The target is an F-box associated domain-containing protein from Brassica.

Target sequence: MGEIICNPCTGKTISLPKLVKTTPAARRRRLADRFFGYDPVNNQYKVLCITQYLAQHATPNHYQIFTLGAKPKRWRFIDCDIPHTHLSDGLCIDGFVYYIARTDARMMCLMMRFDLNSEKFNI

Starting minibinder: MERIFSRLIPVELPDGERIRVPVFFPAPPGAPPPRPPPEDLAALARELARLRRSGEGGSIANASPADFARLARVARRIARRLARAARRR

Here is the predicted structure of the unmutated complex.
């Protein structure tokens, strides 16, 4: 069952569709976390869902996004050129979702920035 | 059945800049959305200002991850309080 996003100013609600599942081999030891955001450029709410695989085998993370009010009403896979593991809650500021992450190439935590308008990840 | 609500929380920084931070929380339908108390607004403003000072040129993208973690924890606390308040009415 999907979650519902409601805009308190308008009372508008949209149910979230079920995430698009990967193959059965990719189901081991995963976490799916949702990052809610608001894109002020297009006046759209979006939800970024990151699925992380905690097992040692090299299953890449999956990234899906849902745009409130879009047709068709479904999650879309999006690409990320920067392999990372998210480590914190996210916070949306001015159309960007920020969260702490660690990349494969670095030993230190860094700040990931996800642009809700372009749907691109940056460091 | 609970729904996810958003509140755009206005934050005024010491330089006069105004930023709106969306906070998302579950709540039952039908009740007016609760308002965060003044101390939560002040805490959010303090941590956002700290974050902006830690980045070069006031940029959030260049800011300290440690300061971001504190800001994110404050925002999550606000979301939890709003969710609890909405369930009590």
């Amino acid at each position: 069952m999907g979650e519902i996003i409601c805009n308190p100013c308008t009372g508008k609600t949209i149910s979230l569709p079920k995430l698009v599942k990967t193959t059965p081999a990719a189901r081991r030891r995963r976490l799916a976390d949702r990052f809610f955001g608001y894109d002020p450029v297009n006046n759209q709410y979006k939800v970024l869902c990151i699925t992380q695989y905690l097992a040692q085998h090299a299953t890449p993370n999956h990234y899906q996004i849902f745009t409130l009010g879009a047709k068709p009403k479904r999650w879309r896979f999006i690409d990320c050129d920067i392999p990372h593991t998210h480590l914190s809650d996210g916070l949306c500021i001015d159309g960007f979702v920020y969260y702490i992450a660690r990349t494969d190439a670095r030993m230190m935590c860094l700040m990931m920035r996800f642009d809700l308008n372009s749907e691109k990840f940056n460091i | 059945m609970e729904r996810i609500f958003s509140r755009l929380i206005p934050v005024e920084l010491p330089d006069g800049e105004r930023i709106r931070v969306p906070v998302f929380f579950p709540a039952p339908p039908g009740a007016p959305p609760p308002r965060p108390p003044p101390e939560d607004l002040a805490a959010l403003a303090r941590e956002l200002a700290r974050l902006r000072r830690s980045g070069e040129g006031g940029s959030i993208a260049n800011a300290s991850p440690a300061d971001f973690a504190r800001l994110a924890r404050v925002a999550r606390r606000i979301a939890r309080r709003l969710a609890r308040a909405a369930r009590r009415r």

All structures and effects here come from computer prediction, not measurement.

What effect does Ala72Glu have on binding? A favourable one: predicted binding improves. Ala72, in the binder's second helix, has no steady contact with the target. Glutamate reaches a target loop and hydrogen-bonds to Ser88 and the Gly90 backbone, which probably explains the gain. This variant becomes the parent sequence.

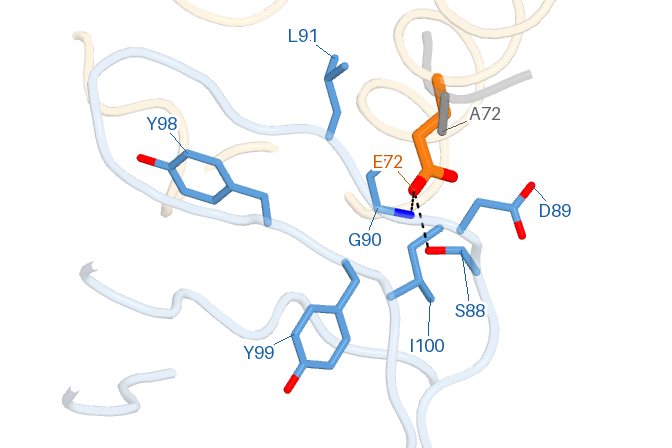
Ala72Glu near target Ser88 and Gly90, with the old side chain gray, the new one orange and target residues blue. These views use one predicted model apiece and draw its polar contacts as dashes; the discussion ignores those that don't recur across predictions.

Should we expect Ile4Asn with Glu72Met to change binding? Yes, much for the worse, according to the prediction. In the binder's first strand, Ile4 pairs with the target's backbone and touches its Ile5 and Phe36, whereas asparagine only grazes target Glu3. Met72 lies against the target loop but cannot replace glutamate's hydrogen bonds, and the binder shifts. Either mutation could be responsible.

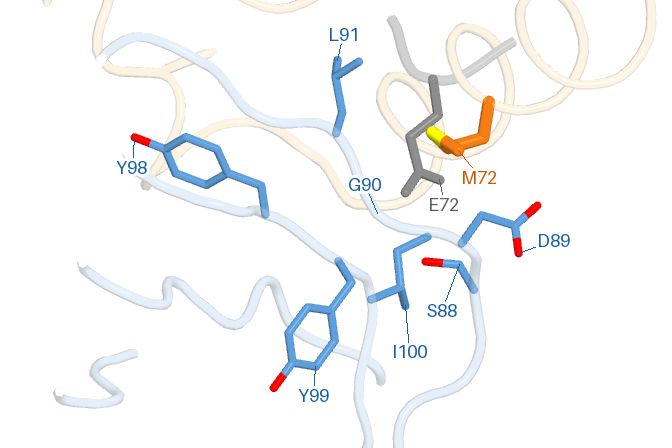
Glu72Met beside target Ser88, Asp89, Gly90 and Leu91.

What does Phe24Leu do to binding? It sharply weakens predicted binding. Phe24, in the binder's second strand, covers target Phe36, Gly37 and Tyr45, while leucine reaches only Phe36. Being hydrophobic is apparently not enough: a broad, flat ring seems to suit this patch, where glycine leaves room beside aromatic neighbours.

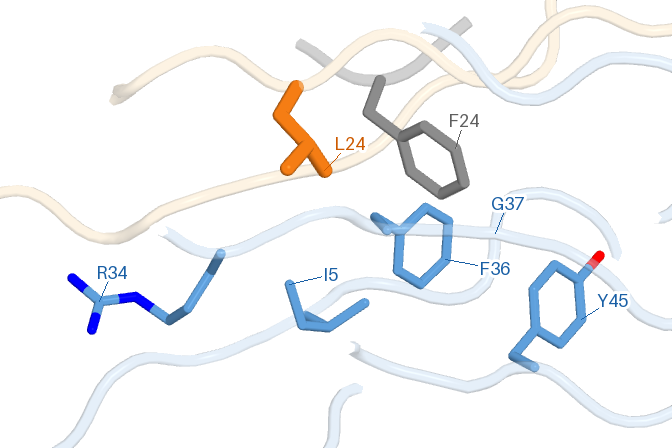
Phe24Leu with target Phe36, Gly37 and Tyr45.

How would you describe the impact of Arg20Ile, Pro22Tyr, Phe68Val and Ala69Glu together? Strongly negative, most likely, and the variant cannot be placed reliably on the target. In the parent sequence, Arg20 and Ala69 make only glancing contact, Pro22 meets target Tyr38 and Cys92, and Phe68 nestles among target Leu91, Tyr98, Tyr99, Ile100 and Met111. Shrinking that ring or crowding position 22 could hurt, but there are no dependable new contacts to judge by.

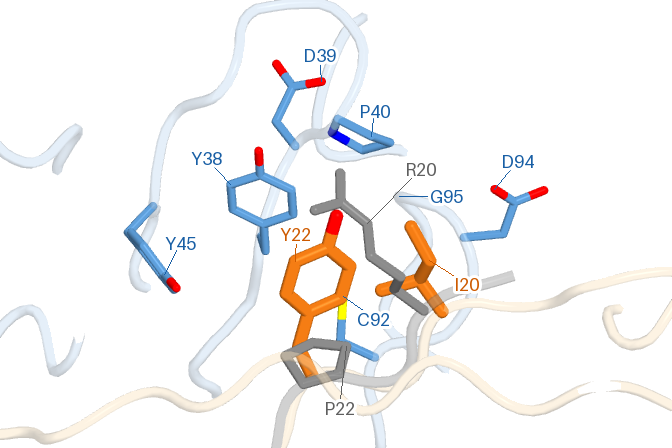
Pro22Tyr and Arg20Ile, laid onto the parent's pose, near target Tyr38, Cys92 and Asp94.

How does a variant with Ser6Ala and Ile19His compare with the parent sequence? It is predicted to bind more tightly. In the first strand, Ala6 gives up serine's hydrogen bond to target Tyr45 but still touches it. In the second, histidine adds a hydrogen bond to target Asp94, which isoleucine merely rested against, and the binder's Arg20 backbone now bonds to Asp94 too. A polar partner plausibly suits that carboxylate, though neither mutation is tested alone. Both carry forward.

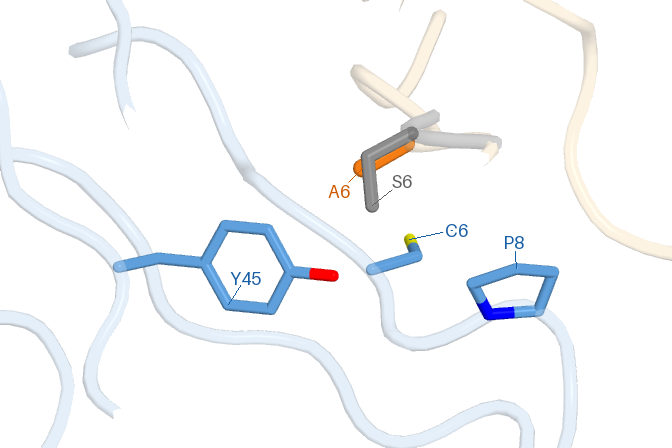
Ser6Ala beside target Cys6, Pro8 and Tyr45.

What is the effect of Met1Ser, Arg7Tyr, Phe68Ile and Glu72His? Negative, and predicted to be strongly so. Near the binder's N-terminus, previously unengaged positions gain a little: Ser1 brushes the target and Tyr7 meets target Pro8. In the helix, Ile68 keeps only target Tyr98 and Met111, and His72 holds the bond to Gly90 but loses Ser88. The binder's Arg20 also lets go of Asp94. These losses probably outweigh the additions.

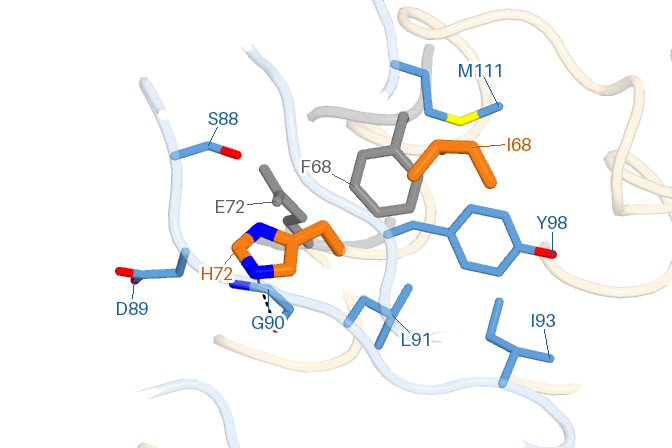
Glu72His and Phe68Ile near target Ser88, Gly90, Tyr98 and Met111.

What effect do Phe5Tyr, Phe24Lys, Ala75Lys and Arg76Phe have? A very unfavourable one: modelled binding suffers badly. The binder shifts, and its Tyr5 trades target Cys6 and Pro8 for Ile4. Lys24 forms a salt bridge with target Asp89 but abandons Gly37 and Tyr45. In the helix, Lys75 swaps contact with target Leu91 for a bond to the Gly90 backbone, and Phe76 forfeits arginine's salt bridge to Asp89. The new polar links seem a poor exchange.

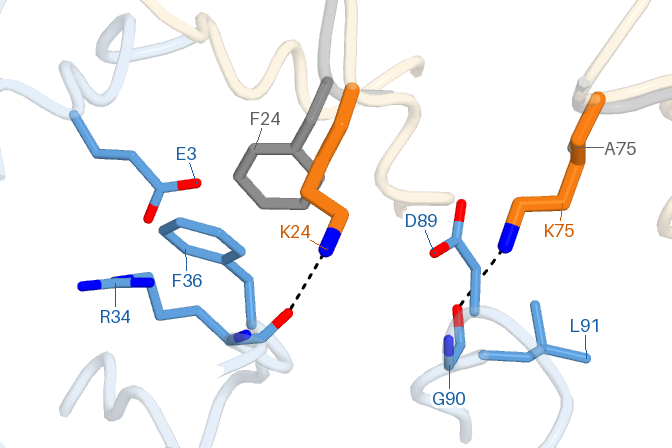
Phe24Lys and Ala75Lys near target Phe36, Asp89 and Gly90, with the old binder laid onto the new pose.

Should we expect Arg3Glu, Pro22Ala, Pro37Arg and Gly55Ala to change binding? Yes, for the better, in the prediction. Glu3 hydrogen-bonds to target Thr13, which arginine only leaned on. Ala22 loses target Tyr38 but gains a backbone hydrogen bond with Cys92, perhaps because alanine has the backbone NH that proline lacks. Binder loop positions 37 and 55 have no steady contact before or after. The credit cannot be divided, and all four mutations join the parent sequence.

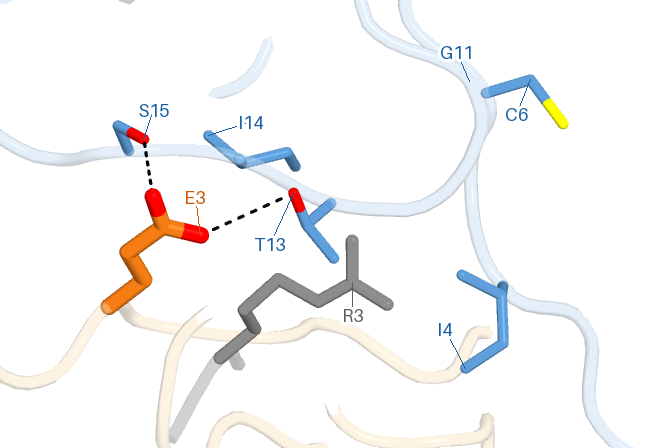
Arg3Glu near target Ile4, Cys6 and Thr13.

What does Ala69Glu alone do to binding? Nothing notable; predicted binding holds steady. This helix position goes from skimming target Ile100 to resting against it, but the carboxylate finds no bonding partner. The mutation is not kept, and it probably did not drive the fourth round's loss by itself.

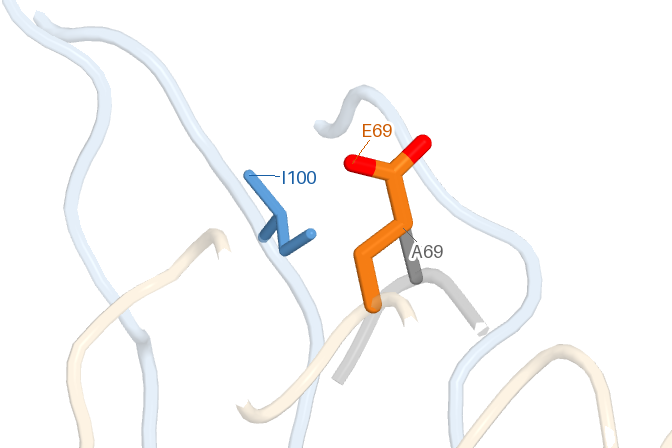
Ala69Glu beside target Ile100.

How would you describe the impact of Phe24Met? Negative, most likely. Like leucine, methionine keeps target Phe36 but loses Gly37 and Tyr45, and here the binder shifts. A flexible chain seems unable to cover the same surface as the ring.

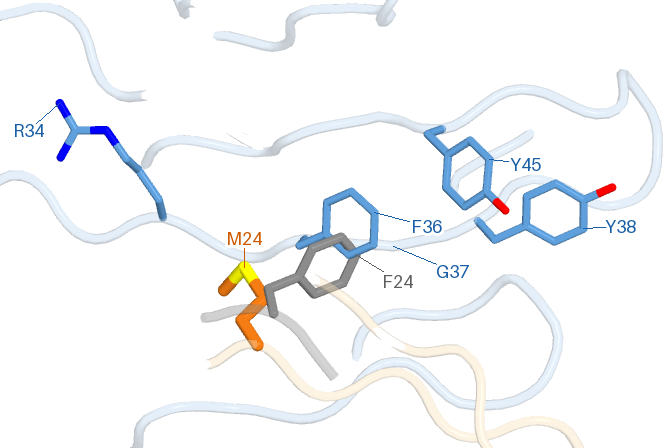
Phe24Met with target Phe36, Gly37 and Tyr45.

How does a variant with Ile4Ala, Ala6Ser, Arg7Tyr and Ala69Arg compare? It is expected to bind more weakly than the parent sequence. Ala4 and Ser6 pair with the target's backbone, Ser6 regains its bond to target Tyr45, and Tyr7 and Arg69 reach target Pro8 and Ile100. However, position 4 loses target Phe36, and as the binder shifts, its Pro65 leaves Leu110. With so much gained, the contacts do not clearly explain the decline.

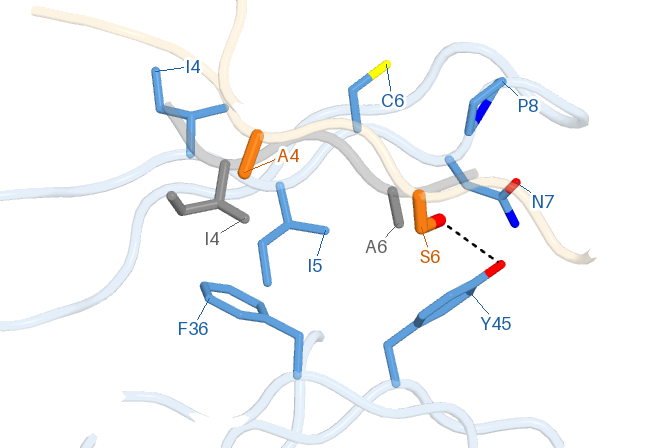
Ile4Ala and Ala6Ser near target Ile4, Cys6, Phe36 and Tyr45.

What is the effect of Ile4Tyr, Leu8Ile, Ile9Thr and Phe68Tyr? Negative, by a wide predicted margin. Along the first strand, Tyr4 trades target Phe36 for Ile5 and backbone pairing, Ile8 keeps target Tyr38, and position 9 stays unengaged. Tyr68 retains phenylalanine's neighbours and adds hydrogen bonds to the target's backbone, yet the binder shifts and its Glu72 loses Gly90. Fitting a hydroxyl into this hydrophobic site may be costly, but that is not tested separately.

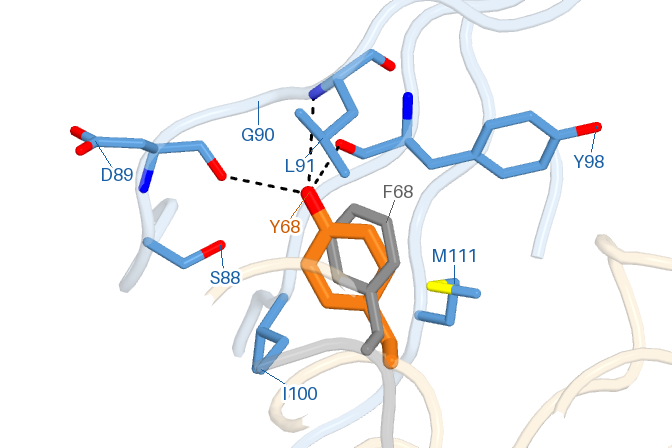
Phe68Tyr among target Asp89, Leu91, Tyr98, Ile100 and Met111.

What effect do His19Val and Phe68Arg have? A very unfavourable one: computed binding falls steeply. Valine touches target Asp94 but cannot form histidine's hydrogen bond. Arg68 bonds to the target's Tyr98 backbone while losing Leu91, Tyr99 and Ile100, and the binder shifts. A charge is probably ill suited to this nonpolar site, though either mutation may contribute.

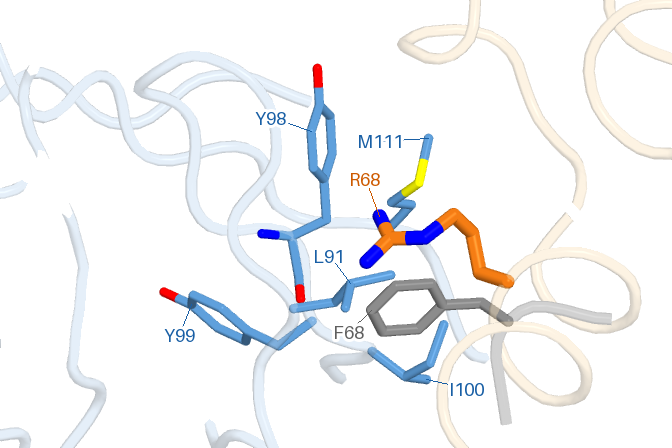
Phe68Arg near target Leu91, Tyr98, Ile100 and Met111.

Should we expect Glu3Lys to change binding? No, the prediction leaves it about the same. Lysine also hydrogen-bonds to target Thr13 and adds contact with target Ile4. Threonine's hydroxyl can both donate and accept, which may explain why either charge serves. Glu3 stays.

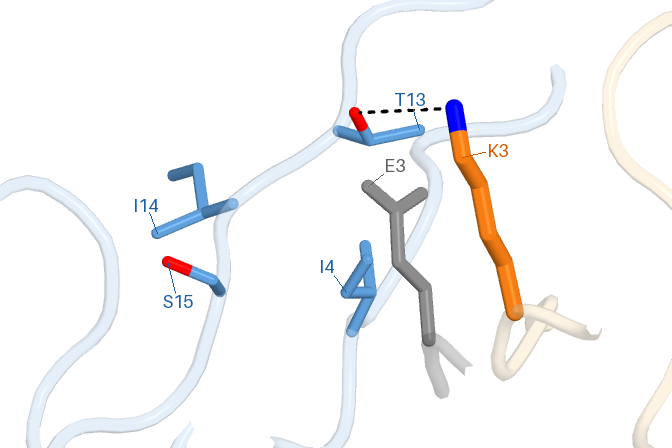
Glu3Lys beside target Ile4 and Thr13.

What does Leu71Lys do to binding? It greatly weakens predicted binding. Leu71, in the second helix, sits against target Leu91. Lysine makes scant contact there, and the binder's Ala75 loses Leu91 too. This hydrophobic spot apparently offers nothing to offset a charge.

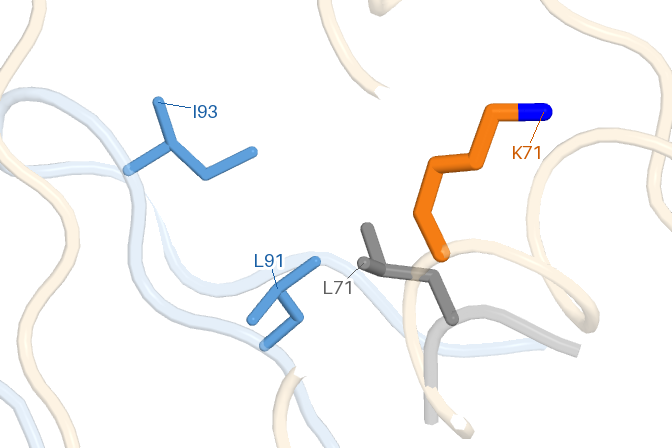
Leu71Lys near target Leu91 and Ile93.

How would you describe the impact of Phe24Tyr with Leu71Met? Negative, most likely. Tyr24 keeps target Phe36 and Gly37 and bonds to the Gly37 backbone, but loses Tyr45. Met71 keeps target Leu91 and adds Ile93, while the binder's Phe68 loses Tyr99. Losing Tyr45 echoes the other replacements of Phe24, although methionine may share the blame.

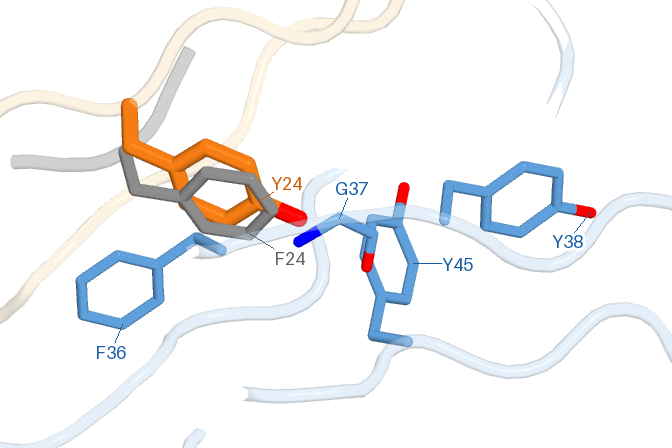
Phe24Tyr with target Phe36, Gly37 and Tyr45.

The best design is the eighth round's variant, carrying Arg3Glu, Ser6Ala, Ile19His, Pro22Ala, Pro37Arg, Gly55Ala and Ala72Glu. It is predicted to bind far better than the starting design, with a confidently modelled interface.

Final sequence: MEEIFARLIPVELPDGERHRVAVFFPAPPGAPPPRPRPEDLAALARELARLRRSAEGGSIANASPADFARLERVARRIARRLARAARRR

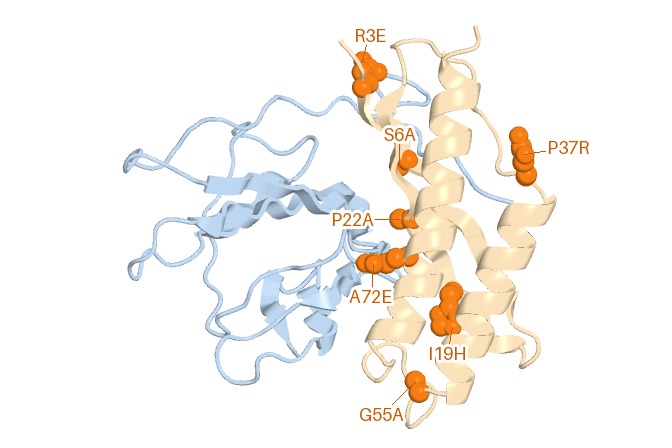
The final complex, with the target pale blue, the binder pale orange and side chains that differ from the start as orange spheres.

What does this target want from a binder? The predictions favour a hydrophobic centre: Phe24 over target Phe36, Gly37 and Tyr45, Leu71 against target Leu91, and Phe68 in the cluster around target Tyr98, Ile100 and Met111. The evidence is most direct for positions 24 and 71, since Phe68 only ever changes alongside other residues. Ile4 is also worth keeping, on similarly indirect evidence.

Around that centre, the predictions favour well-placed polar partners: Glu72 for target Ser88 and Gly90 and, less certainly, His19 for Asp94 and Arg76 for Asp89. Alanine at binder position 22 allows backbone pairing with target Cys92. Position 3 accepts glutamate or lysine, and position 69 alanine or glutamate. Avoid replacing either central phenylalanine, even with tyrosine, or putting a charge at position 71. In these models, extra hydrogen bonds do not rescue a variant that disturbs the hydrophobic centre.